# Mutations in a minibinder against a DUF7587 domain-containing protein

The target was a DUF7587 domain-containing protein from Sordariaceae.

Target sequence: MEPLVAPIIFNFVVPCWELPRYLYFVEHARSQTCRNNQGDFEAADLFTPLRGPMHLHQRISEHVNWAYRGPTSFISTFADDSHAMNWARQRQGPVTIHRIDTCELDDRYCWVFYASDFTQHCFESEFLFLHTIPGHAIVSTWTLGRSIRSGQRAWRPQGYY

Starting binder sequence: MRYSKEELLREAERLAREYKRARREGDERRAARARIKAMMVLFLAYKRGAGEEVYRDYRRRLA

In silico complex, binder last:
Amino acid sequence: MEPLVAPIIFNFVVPCWELPRYLYFVEHARSQTCRNNQGDFEAADLFTPLRGPMHLHQRISEHVNWAYRGPTSFISTFADDSHAMNWARQRQGPVTIHRIDTCELDDRYCWVFYASDFTQHCFESEFLFLHTIPGHAIVSTWTLGRSIRSGQRAWRPQGYY
Amino acid sequence: MRYSKEELLREAERLAREYKRARREGDERRAARARIKAMMVLFLAYKRGAGEEVYRDYRRRLA
């Protein structure tokens, strides 16, 4: 029997009390996430095992890599709301921003990683939820109108969040 | 951390039953959610001293 998540990767989880108070999830038309009947956001991939630290590094690197188009087990969030807003303005179509209060997270079920611990090719404020963002932790949601078609030389391709 | 080993094992049992139910109904994502949560909770129980045999039994049931 193969564990879905190897115990040793728990050592890389950011303790809940060390997380920024608020994290922002930018939902747009090309987001890979879906919302379940409980209002949680789920990553596209709930099935691929995380077998150890090297595998965790590889999967996170794939998640942040603009050339990788496959499903991943992570959901990107940002601690910096002006960064989240700037990223949101660069998306096409309707964009919804969700503010997550990390004080509402249940550490039995929420494992969050700091992306900069794993790769240089991420945003400094980027935190990665493994598999789900619980809906009960989303304390604010707002929708932006049409995205602005301004200088879109963002480091990451559209659709990665 | 506020949860006892016993509370974590009770939660793992609840999630394992949900996993089996979702599997029978063909609800693949609901089954995956239950499996993920069960493994996380089980790992915490193991760290709190749940026996290796208990841990191995649940991992088998969630395969």
């Amino acid at each position: 029997m193969e564990p879905l998540v190897a115990p040793i990767i728990f050592n890389f989880v950011v303790p809940c009390w060390e997380l920024p108070r608020y994290l922002y999830f930018v939902e747009h038309a090309r987001s890979q996430t879906c919302r379940n009947n409980q209002g949680d956001f789920e990553a596209a991939d709930l099935f691929t095992p995380l077998r150890g630290p090297m595998h965790l590094h590889q999967r996170i690197s794939e998640h942040v890599n603009w050339a990788y188009r496959g499903p991943t087990s992570f959901i990107s969030t940002f601690a910096d709301d002006s960064h989240a807003m700037n990223w949101a303005r660069q998306r096409q179509g309707p964009v919804t921003i969700h503010r997550i209060d990390t004080c509402e997270l249940d550490d039995r079920y929420c494992w969050v990683f700091y992306a900069s611990d794993f790769t240089q090719h991420c945003f400094e404020s980027e935190f990665l939820f493994l598999h789900t963002i619980p809906g009960h932790a989303i304390v604010s949601t707002w929708t932006l109108g049409r995205s602005i078609r301004s200088g879109q030389r963002a480091w990451r391709p559209q659709g990665y969040y | 951390m506020r949860y006892s080993k016993e509370e974590l094992l009770r939660e793992a049992e609840r999630l394992a039953r949900e996993y089996k139910r979702a599997r029978r109904e063909g609800d693949e994502r609901r089954a995956a959610r239950a499996r993920i949560k069960a493994m996380m909770v089980l790992f915490l129980a193991y760290k709190r001293g749940a026996g290796e045999e208990v841990y191995r039994d649940y991992r088998r049931r969630l395969a």

All structures and binding outcomes here were computed, and none was measured.

## M40Q

With M40Q, the binder was predicted to bind more weakly than the starting design. M40, in the binder's second helix, had rested against target Y109, W111 and L130, and the mutant could not be placed reliably. A polar amide probably suited this hydrophobic patch poorly.

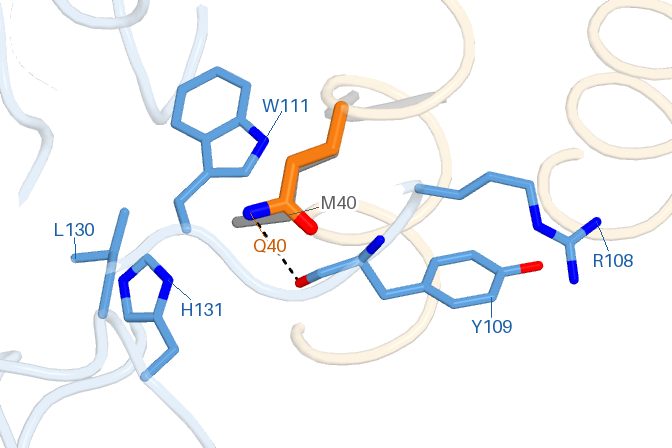
M40Q is shown near target Y109, W111 and L130, with the old side chain gray, the new one orange and target residues blue. Dashes in these pictures mark polar contacts in a single prediction; the text counts only contacts that most of the models share.

## I36T

I36T made the starting design more likely to bind, by the model, and this version became the current lead. In helix 2, I36 had touched target L4, L46 and H131, whereas threonine kept only H131. Binder A63 also lost contact with target M1. These losses did not explain the gain, although a smaller, polar side chain may have been easier to accommodate beside histidine.

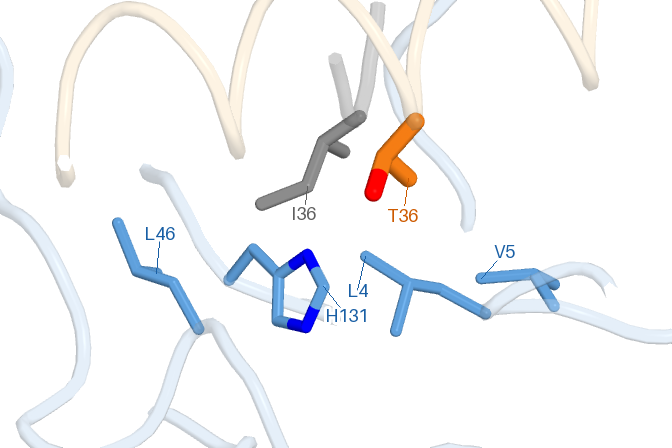
I36T is shown with target L4, L46 and H131.

## E11D

E11D left predicted binding about the same, and the current lead was kept. In helix 1, E11 lay against target Y109 and hydrogen-bonded to it. The shorter aspartate kept the hydrogen bond and gave up the packing, but added a salt bridge to target R108. Either acid apparently served here.

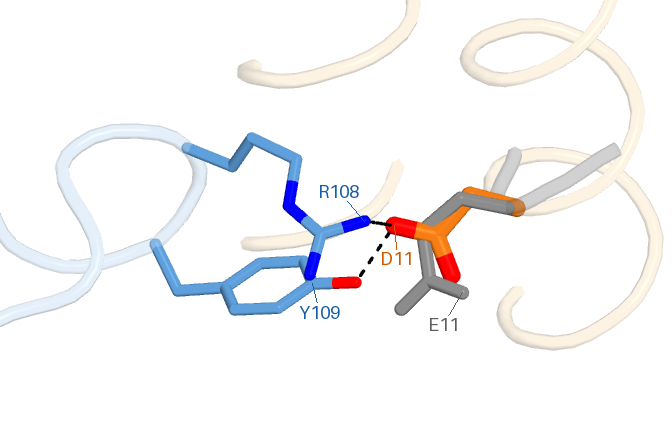
E11D is shown with target R108 and Y109.

## E11M

The E11M design was far less likely to bind than the current lead, by the model. No dependable binding arrangement emerged. Methionine has no carboxylate to take over the hydrogen bond to target Y109, which suggested that nonpolar contact alone was insufficient.

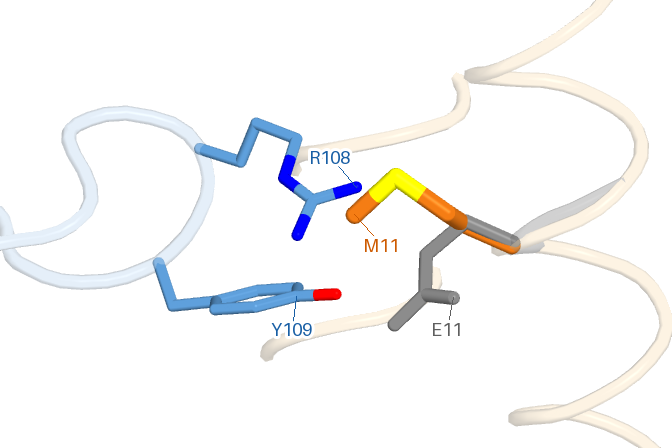
E11M, overlaid on the earlier design's pose, is shown with target R108 and Y109.

## E28K

Predicted binding was essentially unchanged by E28K, which was not carried forward. E28, early in helix 2, had leaned on target F47, while lysine only grazed it. Tolerance of a charge reversal suggested that this contact contributed little.

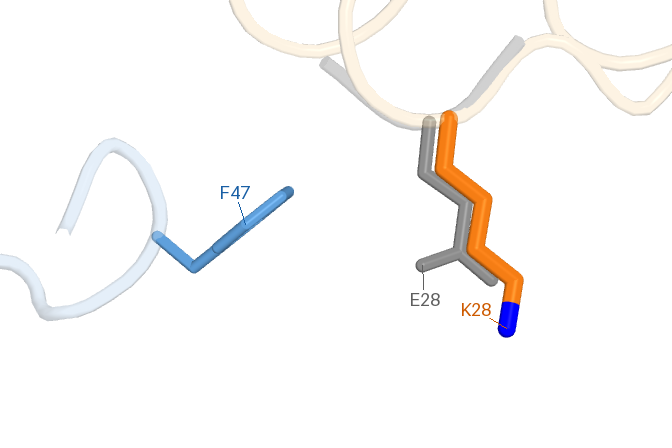
E28K is shown with target F47.

## M1Y and E11Q

Together, M1Y and E11Q gave much weaker predicted binding than the current lead, and the binder's placement became uncertain. The binder's terminal M1 had made no consistent target contact, whereas E11 had hydrogen-bonded to target Y109. Glutamine can form hydrogen bonds but is uncharged, so losing the acid was a plausible cause, though the two mutations were not separated.

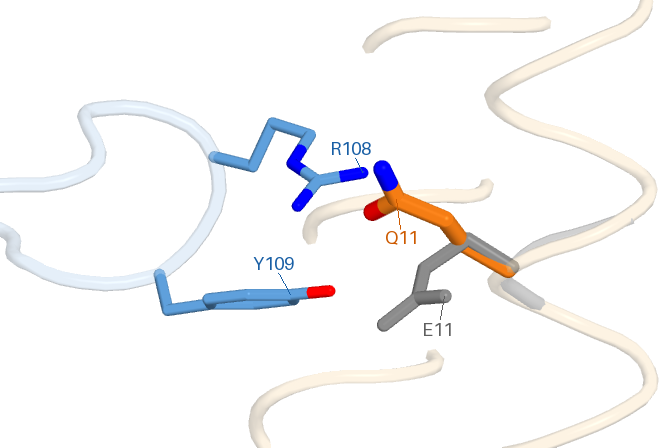
E11Q, overlaid on the earlier design's pose, is shown with target R108 and Y109.

## R29F

R29F made binding far less likely, by the model. In helix 2 of the current lead, R29 formed a salt bridge with target E42, hydrogen-bonded to the backbone of target A43 and A44, and touched target L46. Phenylalanine can supply none of those polar interactions, which may be why the mutant had no well-defined position on the target.

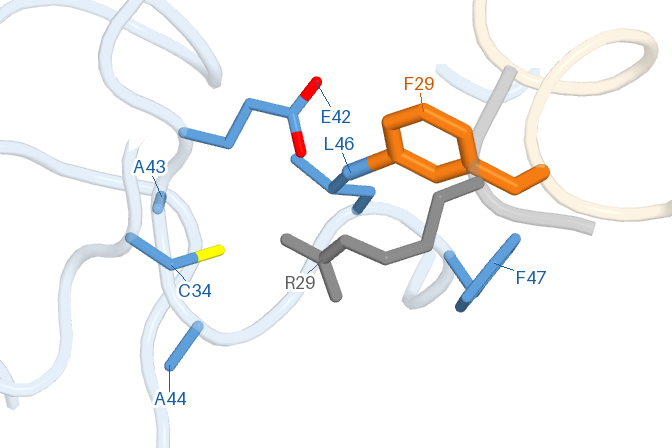
R29F is shown with target E42, A43, A44 and L46.

## E11K

The binder carrying E11K was predicted to bind more weakly than the current lead. It could not be docked with certainty. Lysine removed the acid that had engaged target Y109 and put a positive charge near target R108, consistent with a preference for a carboxylate here.

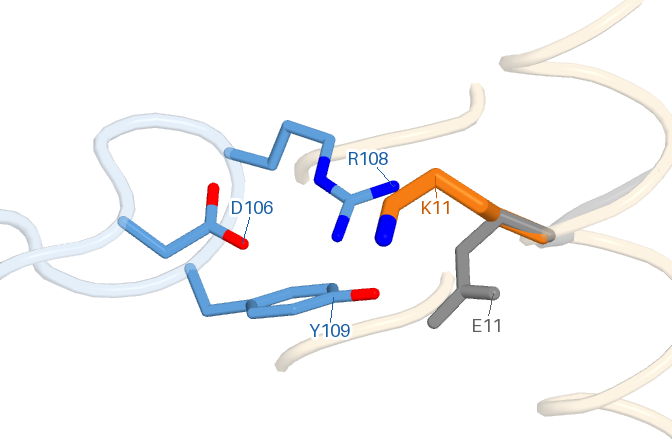
E11K, overlaid on the earlier design's pose, is shown with target D106, R108 and Y109.

## E11Q and A63I

Pairing E11Q with A63I left the binder much less likely to bind, by the model. Again no reliable complex resulted. The binder's terminal A63 had no persistent target contact in the current lead. Since both E11Q designs fared similarly, losing the charged partner of target Y109 was the simplest explanation, although E11Q was never tested alone.

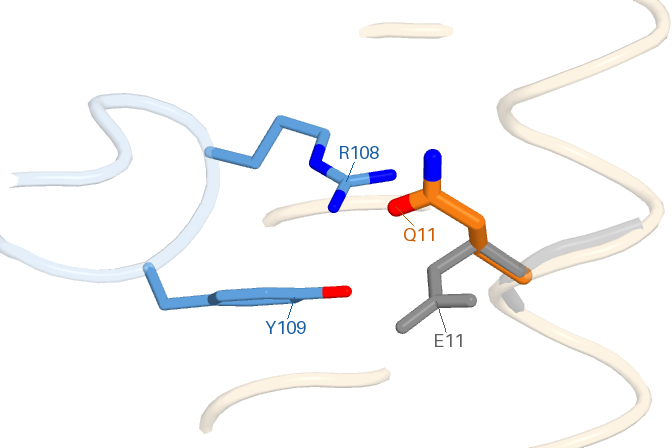
E11Q, overlaid on the earlier design's pose, is shown with target R108 and Y109.

## Y3F and F43A

The design with Y3F and F43A was predicted to bind far more tightly and became the current lead, retaining I36T. In the binder's N-terminal loop, F3 lay against target R108 just as Y3 had. In helix 2, F43 had touched target P7 and F10, while the much smaller alanine reached A6 and W111 as well.

Binder M39 and V41 gained contacts with target P3 and R108, respectively. Binder R35 gained a backbone hydrogen bond to target M1, while binder R29 lost its bond to target A44. Removing the ring at position 43 may have let the helix settle closer, though this design alone could not apportion the credit.

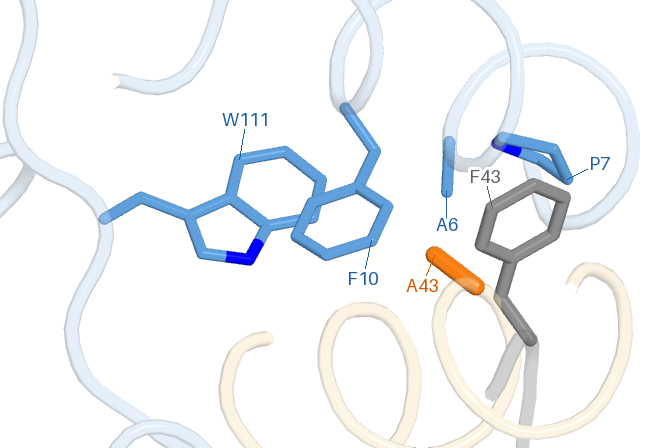
F43A is shown with target A6, P7, F10 and W111.

## E11D and A43F

Combining E11D with A43F sharply weakened predicted binding relative to the current lead. D11 again engaged target R108 and Y109, but the restored phenylalanine touched only target P7 and F10, losing A6 and W111. Binder Y46 lost contact with target P7, and binder K47 lost its hydrogen bond to target N11. Because E11D alone had been neutral earlier, bulk at position 43 was the likelier cause.

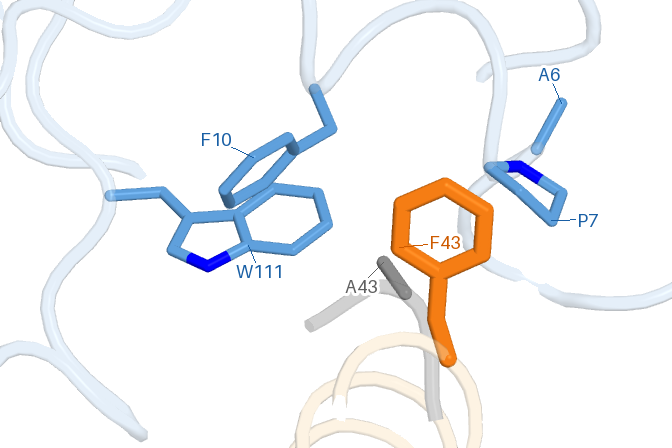
A43F is shown with target A6, P7, F10 and W111.

## M39F

By the model, M39F was less likely to bind than the current lead. M39, in helix 2, had touched target P3, and phenylalanine added L4. However, binder A43 lost target A6, and binder Y55 lost target P3 and L4. The rigid ring seemed to gain its contact at the expense of other binder residues.

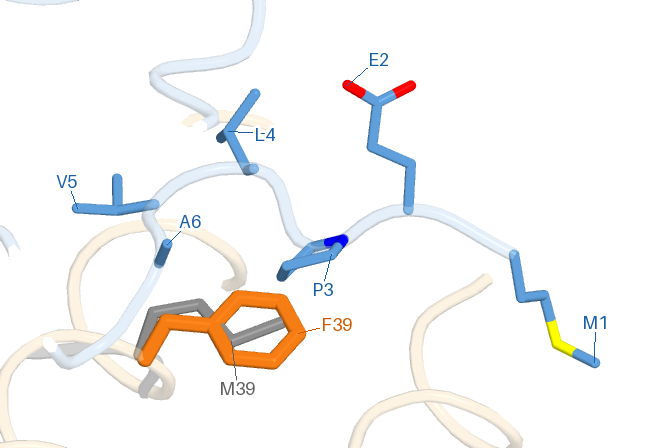
M39F is shown with target P3, L4 and A6.

## R59M

R59M was predicted to tighten binding and joined I36T, Y3F and F43A in the current lead. In helix 3, R59 had formed a salt bridge with target E2 and touched P3, whereas methionine made no lasting target contact.

Elsewhere, binder M39 gained target A6 and W111, and binder Y46 gained target L4, while a few contacts from binder R29, R33 and R35 disappeared. Releasing the salt bridge may have allowed better hydrophobic packing along helix 2.

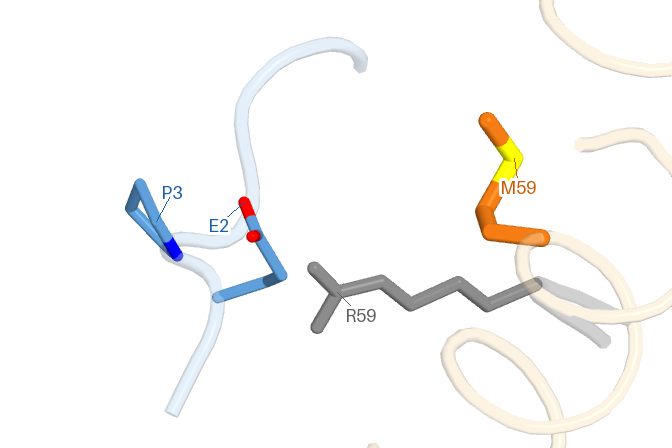
R59M is shown with target E2 and P3.

## E52N

E52N made no clear difference to predicted binding, so the current lead stood. In helix 3, E52 had rested against target L4, which the shorter asparagine only brushed. Neither the charge nor the full contact appeared necessary.

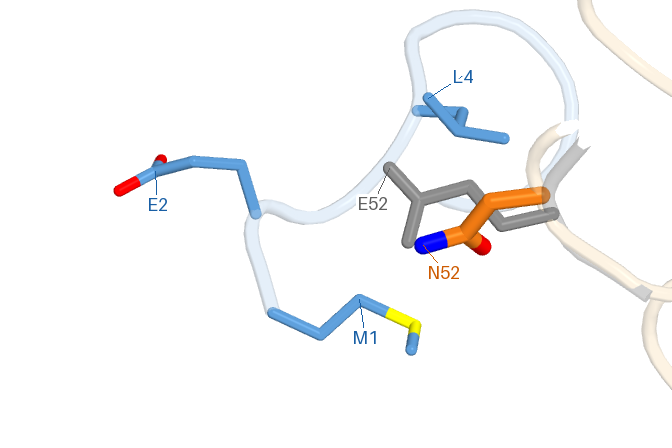
E52N is shown with target M1, E2 and L4.

## F3Y

Reverting the loop residue with F3Y left the binder about as likely to bind, by the model, and F3 was retained. Both rings lay against target R108, so the hydroxyl seemed unimportant. This pointed to F43A as the main source of the earlier paired gain.

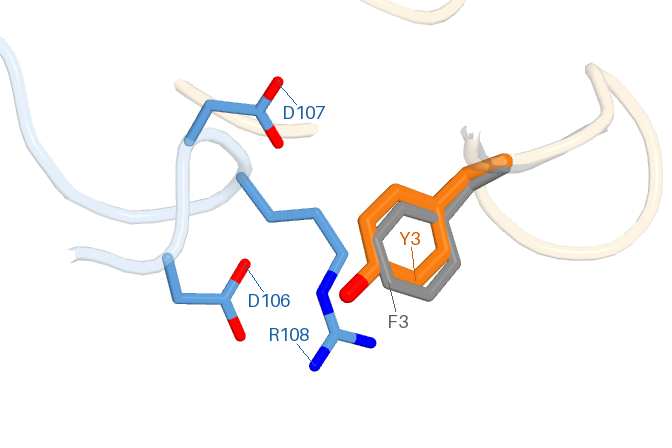
F3Y is shown with target D106, D107 and R108.

## R35V and K37M

With R35V and K37M, the binder was predicted to bind far more weakly than the current lead. In helix 2, R35 had only skimmed target P49, and valine touched target L4 instead. M37 preserved the contact of K37 with target Y109.

Binder R29 regained backbone hydrogen bonds, but binder T36 lost a hydrogen bond to target H131 present in the current lead, and binder M39 lost target A6 and W111. The helix may have shifted unfavorably, though neither mutation could be singled out.

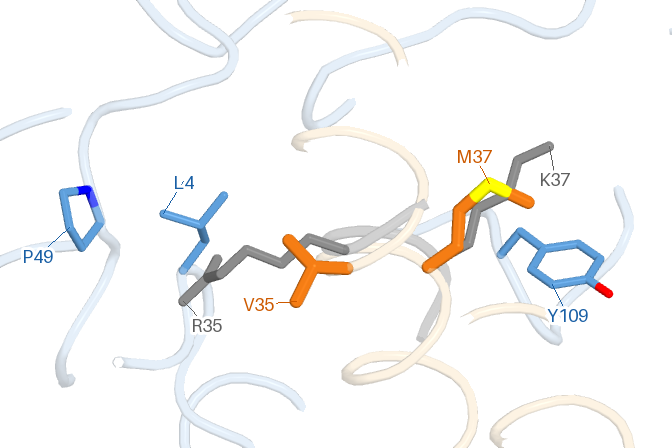
R35V and K37M are shown with target L4, P49 and Y109.

## F3E and E52V

F3E with E52V produced about the same predicted binding as the current lead, and neither was adopted. In the loop, E3 kept the contact with target R108 and added a salt bridge to it. In helix 3, V52 touched target L4 as glutamate had. Both positions appeared permissive, and the extra salt bridge brought no evident net benefit.

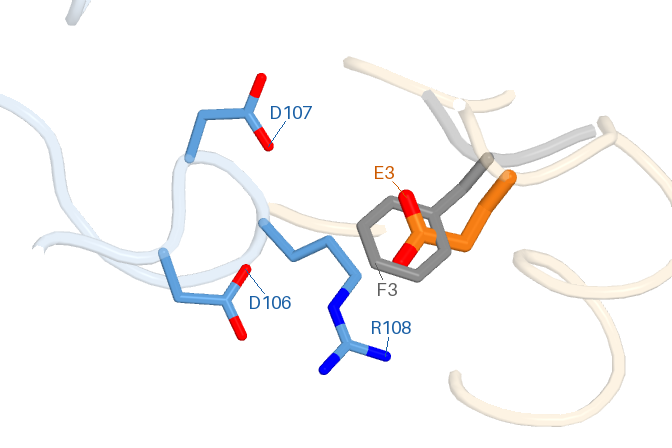
F3E is shown with target D106, D107 and R108.

## The best design and what the predictions favored

The best design carried Y3F, I36T, F43A and R59M. It was predicted to bind far more tightly than the starting design, with a confidently modelled interface.

Final binder sequence: MRFSKEELLREAERLAREYKRARREGDERRAARARTKAMMVLALAYKRGAGEEVYRDYMRRLA

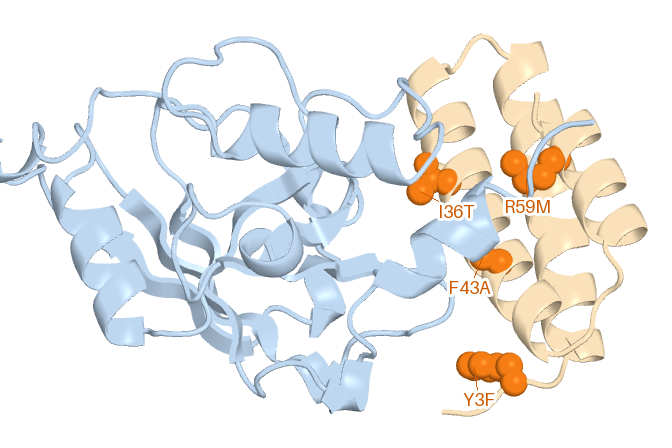
The final complex is shown with the target pale blue, the binder pale orange and side chains that differ from the start as orange spheres.

The predictions favored a closely fitted helix 2 across the target's hydrophobic surface. This meant methionine at binder position 40 against target Y109, W111 and L130, flexible methionine at 39 beside A6 and W111, and small alanine at 43 against A6, P7, F10 and W111. Binder Y46, K47 and Y55 extended the interface along the target's N-terminal region, but were not varied.

The favored polar contacts were an acid at binder position 11 for target Y109, arginine at 29 for target E42, and threonine at 36 for target H131. Methionine was preferred to arginine at 59 despite the lost salt bridge, and binder positions 3, 28 and 52 tolerated the substitutions tried.

The predictions argued against phenylalanine at binder positions 29, 39 or 43, a polar amide at 40, removing the acid at 11, and combining R35V with K37M.